The starting design is a 77-residue helical minibinder that lays its first two helices against a putative Activator of Hsp90 ATPase 1 family protein from Micrococcales.

Target sequence: MTETQVEQTEDAATVAVSRMIAAPPVHVWEVLVSPPGSEAILGRGATLGSKGQSWHSDEGSVGCVRSFHPVEQIRVSWHETPDAPRSVVEIDVVPDGTSTRVDLRHDRVSGDVSSDEARWNAALDRFADVVAR

Starting design: SDEEEEEEEEAYLERLYRFLRQTFREYRAANNAEAREHIRRQFRLVYRLLKDYDGFSPRMRRRFRRLFEEMRRALAQ

In silico complex, binder last:
Amino acid sequence: MTETQVEQTEDAATVAVSRMIAAPPVHVWEVLVSPPGSEAILGRGATLGSKGQSWHSDEGSVGCVRSFHPVEQIRVSWHETPDAPRSVVEIDVVPDGTSTRVDLRHDRVSGDVSSDEARWNAALDRFADVVAR
Amino acid sequence: SDEEEEEEEEAYLERLYRFLRQTFREYRAANNAEAREHIRRQFRLVYRLLKDYDGFSPRMRRRFRRLFEEMRRALAQ
């Protein structure tokens, strides 16, 4: 059973989605920072490095790792294209019994977030498929 | 600020330490081989993830080192 929720605030362009994954948090984290996992979320070619490291995807998205707390959280800057305004994507790995809830929040200063919901729901679905392998 | 960053890092490591201690208690309480092997795999993964983590204060590095040594001994049994 998978539950996905999208949250928007009136003052900020925030999208929040979640996915329950039937695996322990340490394993989910290991996948998240591996190329298959990071590419599932951030785009093909987007490999995560340590804090301060930049990444880019074949689709043109770019970013930089802003916070890196193993087993708990990654926060990155996000540009949908190199020219796009900077935003922040935060991914939390939250223990939930014998499973894990992955929370993703994308905070924009401004702009249209309607396509962000579909993007991040699809990203978490792909990520869950990677973990299940 | 540097002080705020250090406080955030220390809080994260305290949360992680408590999580790992709870997991270790579960390992010691497990009564079947499958449960123990599942937790053993988690410990090996977490060790690999943290061995090169550069956010440890000297105090926290010593605490985690002791925890991992306890875990290694238990896993050898």

On binder helix 1, Y12 rests against the target's H69, P70 and E72, L16 meets target V71, and F19 covers target P25, V26 and P95. The same helix supplies polar links: E5 to target K51, E9 to target H69 and R15 to target E72. From helix 2, Q42, L45, V46 and L49 line the stretch of target from P24 to E30, and R48 forms a salt bridge with target E30. Binder L50 and the loop residue Y53 both lean on target P70.

Every structure and binding outcome here is a prediction from a modelled interface, not a measurement. Each round mutates the baseline, the best design so far, and is compared with it.

Round 1 combines H38V and L49R in helix 2, and the modelled interaction gets much weaker. Binder H38 only grazes target P24, and valine finds no lasting partner. At position 49, leucine's contact with target W29 gives way to an arginine salt bridge with target E30. The new charge pair may be poor payment for a hydrophobic contact, though the effects of the two mutations cannot be separated.

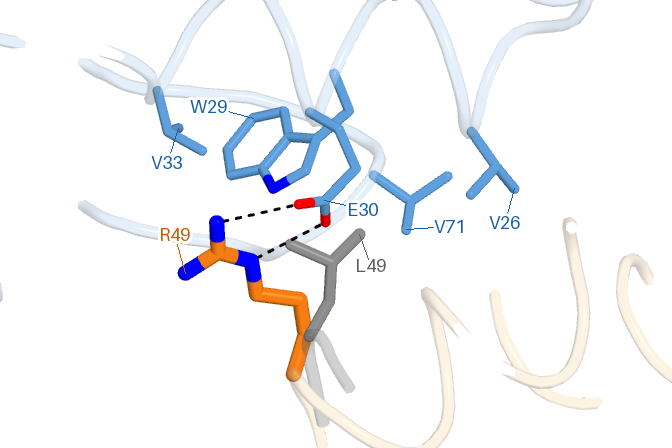
L49R beside target V26, W29, E30, V33 and V71, with the old side chain gray, the new one orange and target residues blue. Here and below, any dashes link polar atoms that lie close in one sampled model; the text counts only contacts that most of the models share.

Round 2 tries Y12H in helix 1, with a strongly negative predicted effect. The tyrosine lies against target H69, P70 and E72 and hydrogen-bonds to the P70 backbone. Histidine keeps H69 and E72, even hydrogen-bonding to the latter, but loses P70 altogether. The smaller ring apparently lacks the reach this position needs.

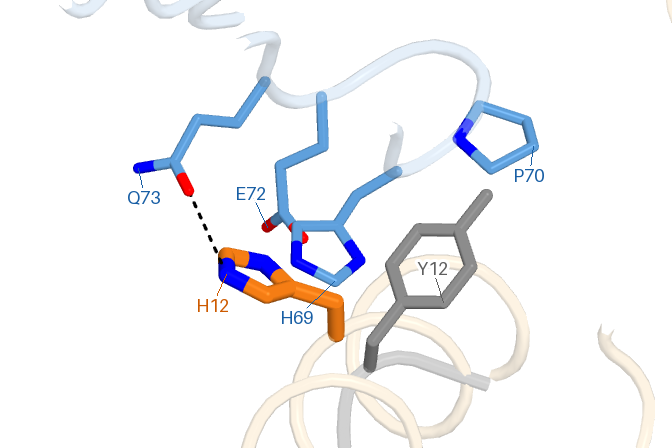
Y12H with target H69, P70, E72 and Q73.

With R15N and R48W together, the round 3 design is expected to be a weaker binder. Both arginines form salt bridges in the baseline. N15 stays with target E72 through a hydrogen bond, and binder L16 adds a backbone hydrogen bond to that residue. W48, however, offers nothing in place of the bridge to target E30. This round alone cannot apportion the cost.

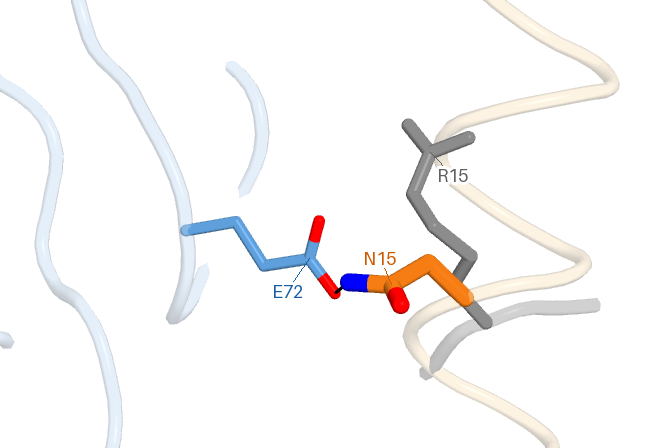
R15N with target E72.

Round 4 makes E26A in binder helix 1, and the modelled interaction is essentially unchanged. Neither glutamate nor alanine keeps contact with the target, so the interface has little to gain or lose. The baseline keeps E26.

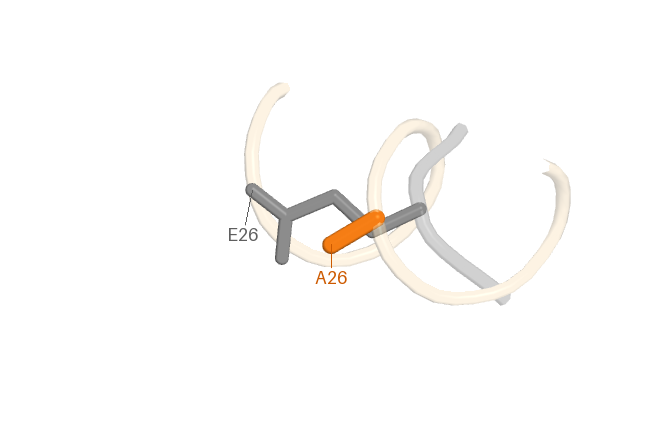
E26A, with no target residue near enough to draw.

Round 5 pairs V46K with L50A in helix 2, and the predicted effect is strongly negative. In the baseline, V46 touches target V26 and L50 touches target P70. The variant cannot be placed reliably on the target, so its contacts are unknown. Bringing a charge to a nonpolar surface and shortening a leucine are both plausible causes.

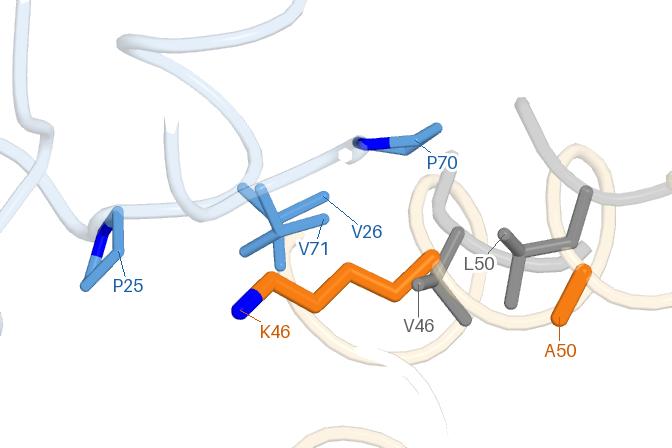
V46K and L50A laid onto the earlier design's pose, with target P25, V26, P70 and V71.

In round 6, E5L makes the modelled interaction weaker. The glutamate, near the start of helix 1, forms a salt bridge with target K51. Leucine cannot pair with that charge and finds no other partner, which suggests that even this outlying bridge contributes.

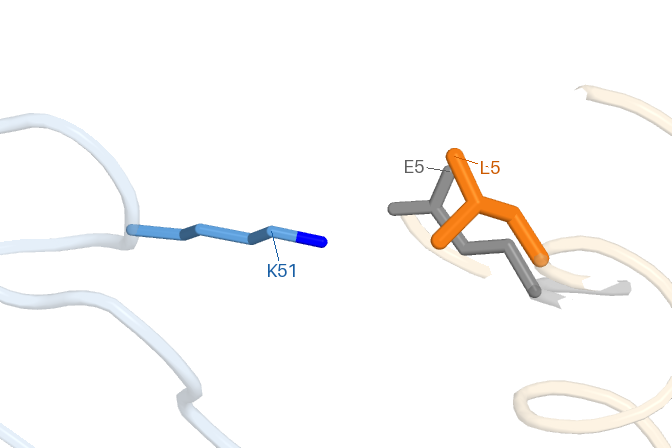
E5L with target K51.

Round 7 tests R15N alone, and predicted binding stays about level. Again the salt bridge to target E72 becomes a hydrogen bond, joined by one from the binder's L16 backbone. Binder E8 also gains a bridge to target R75, while L45 loses touch with target E30. Since asparagine is tolerated here, R48W becomes the likelier cause of the decline in round 3. The starting design remains the baseline.

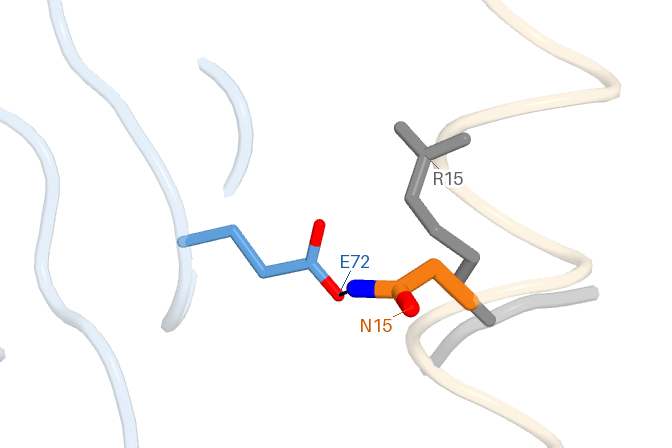
The single mutation R15N with target E72.

Round 8 introduces L45I in helix 2, and the result is expected to be a stronger binder. Isoleucine meets the same target residues as leucine, V26 and E30, and binder Q42 now reaches target V26 too. Isoleucine branches closer to the backbone and may fit this surface more snugly, although the contacts themselves explain little. L45I enters the baseline.

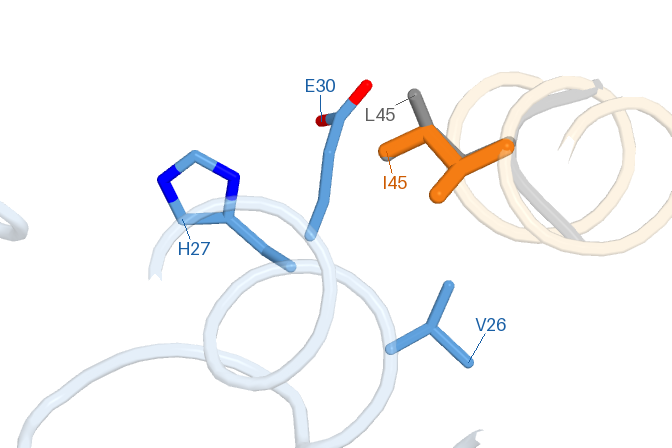
L45I with target V26, H27 and E30.

Y12W follows in round 9, and the modelled interaction becomes far weaker. Tyrosine's fit against target H69, P70 and E72 gives way to a complex too uncertain to read. Tryptophan is bulkier and lacks the hydroxyl group, so it probably cannot reproduce that fit or the bond to the P70 backbone. Together with the histidine result, this suggests that an aromatic ring alone is not enough.

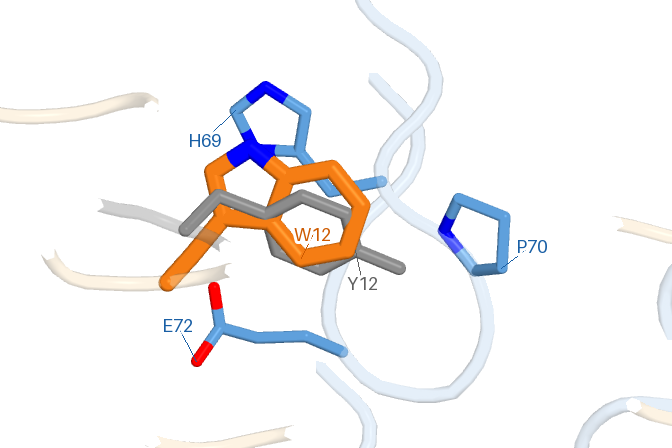
Y12W with target H69, P70 and E72.

For V46W in round 10, the predicted effect is large and negative. Valine sits against target V26, whereas tryptophan meets target V71 and the whole binder shifts. Binder L16 loses target V71, and F19 loses target P25 and V26. New polar links appear, from binder E5, E8 and Y53 to target R66, R75 and the F68 backbone respectively, but they do not appear to compensate. The large ring seems to pry the hydrophobic center apart.

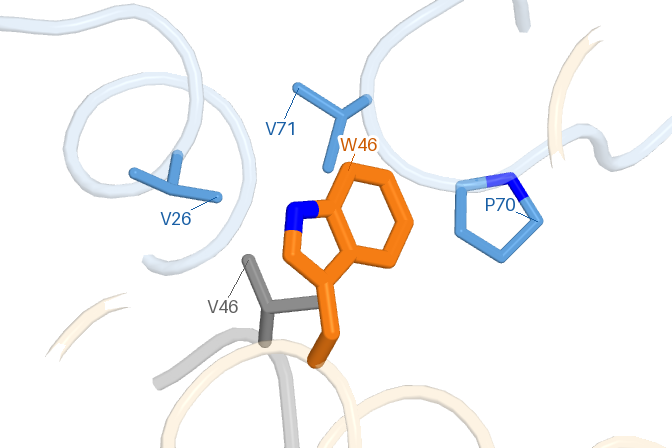
V46W with target V26, P70 and V71.

Round 11 makes F19E in helix 1, giving a design expected to bind much more weakly. Phenylalanine covers a nonpolar patch formed by target P25, V26 and P95, which offers a carboxylate no partner, and the glutamate stays out of contact. Binder L16 also loses target V71 and Q42 loses target P24, although Y53 gains a hydrogen bond to the target's F68 backbone. The ring probably steadies the packing around it.

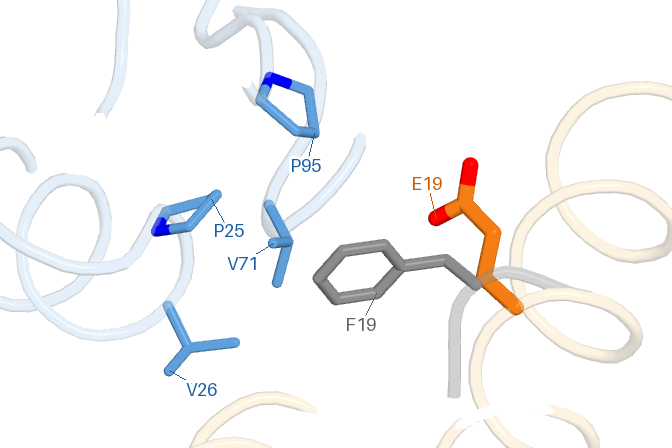
F19E with target P25, V26, V71 and P95.

With Q42Y in round 12, the modelled interaction weakens sharply. Glutamine reaches from helix 2 to target P24 and V26. Tyrosine keeps only V26, and binder F19 loses its own contact with that valine. A rigid ring may crowd a spot that suits a slimmer, flexible side chain.

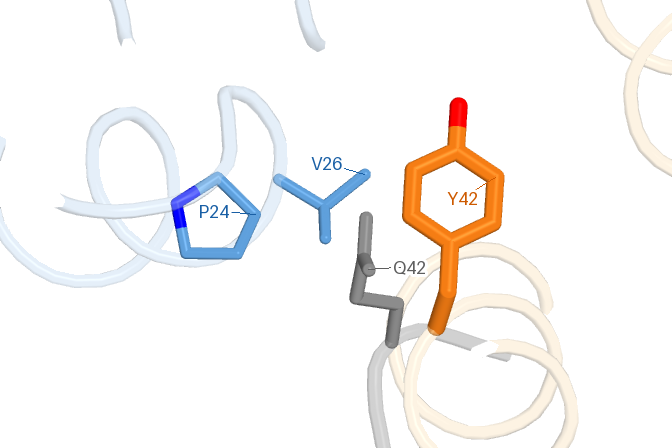
Q42Y with target P24 and V26.

Round 13 tries H38E in helix 2, and the predicted effect is positive. The histidine has no persistent partner in the baseline, but glutamate lies against target H27 and hydrogen-bonds to it, a natural pairing of carboxylate and imidazole. Binder Q42 also reaches target H27, while F19 slips off target P25 and P95. The new link at the rim seems to outweigh that loss, and H38E joins L45I in the baseline.

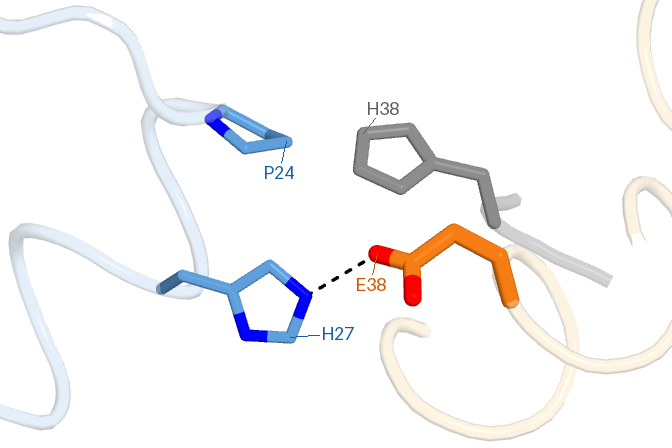
H38E with target P24 and H27.

Round 14 combines E9R and R48Q, and the modelled interaction gets weaker. Binder E9 gives up its hydrogen bond to target H69, R48 gives up its bridge to target E30, and neither replacement holds a contact. The bridge from binder E5 to target K51 also disappears. Neither mutation is isolated, but this is another decline accompanying the removal of R48.

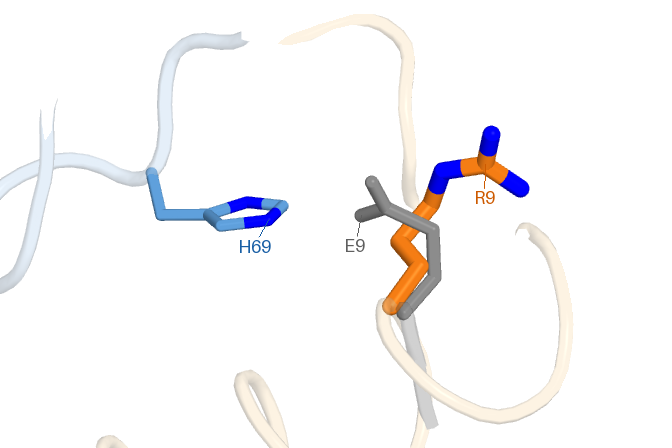
E9R with target H69.

In round 15, R63L makes no appreciable difference to predicted binding. The position lies in binder helix 3, where neither side chain engages the target. Binder F19 regains target P95 without evident benefit, and the mutation is not kept.

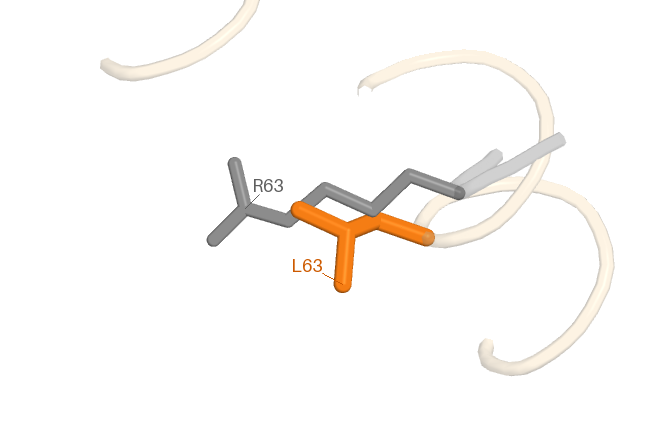
R63L, with no target residue within drawing range.

Round 16 brings E9T and V46A together, and the design is expected to be a stronger binder. Threonine preserves the hydrogen bond to target H69 without a charge. Alanine only brushes target V26, while binder L49 spreads onto target V26 and E30, and F19 trades target V26 for P95. Binder E38 loses its hydrogen bond to target H27, and Q42 loses that contact too. A smaller residue at 46 may let helix 2 settle differently, but the gain belongs to the pair, and both mutations enter the baseline.

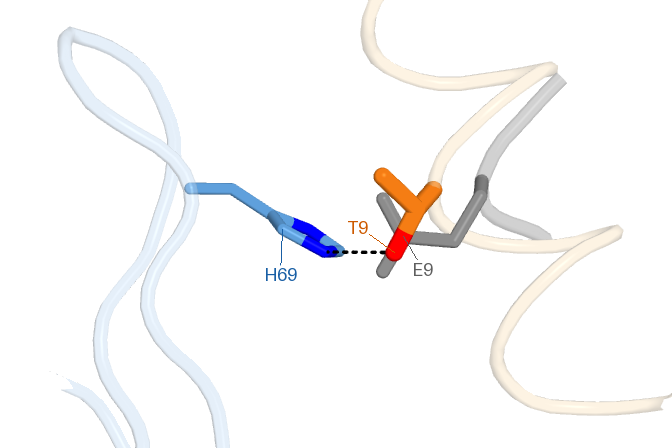
E9T with target H69.

Round 17 pairs E38Y with L50F, and the predicted effect is negative. Where E38 now just skims target P24, tyrosine rests against it and hydrogen-bonds to the backbone of target T98. F50 keeps leucine's contact with target P70 and adds V71. However, binder T9 loses its bond to target H69, and L49 loses target V26. The added bulk may disturb the seating of both helices, though either mutation could be responsible.

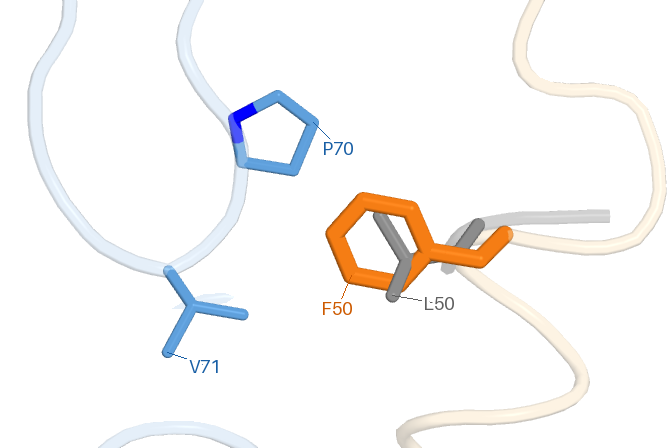
L50F with target P70 and V71.

The best design is therefore the one from round 16, carrying E9T, H38E, L45I and V46A. Its interface is modelled with confidence, and it is predicted to bind much more strongly than the starting design.

Final design: SDEEEEEETEAYLERLYRFLRQTFREYRAANNAEAREEIRRQFRIAYRLLKDYDGFSPRMRRRFRRLFEEMRRALAQ

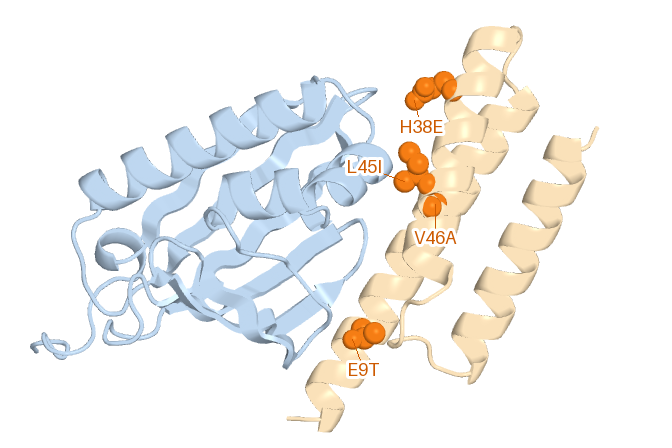
The final complex, with the target pale blue, the binder pale orange and side chains that differ from the start shown as orange spheres.

Against this target, the predictions favor a closely fitted, largely nonpolar center. Binder position 12 wants tyrosine, which covers target H69, P70 and E72 and bonds to the P70 backbone. Position 19 suits a hydrophobic ring over target P25 and P95. On helix 2, the favored arrangement is a slim Q42 by target P24 and V26, isoleucine at 45 against target V26, H27 and E30, a small residue at 46, and leucine at 49 against target V26, W29 and E30. Binder L16 on target V71, with L50 and Y53 on target P70, completes the packing, although these positions are never varied alone.

Around the rim, the predictions favor complementary polar groups: binder E5 for target K51, probably R48 for target E30, a hydrogen-bonding residue at 9 for target H69, and arginine or asparagine at 15 for target E72. Glutamate is favored at 38, though its bond to target H27 does not persist in the final model. The changes to avoid are large rings at binder positions 42 and 46, histidine or tryptophan at 12, and a negative charge at 19, with charges at 46 and 49 also suspect. The mutations tried away from the interface, at binder positions 26 and 63, leave predicted binding much as it is.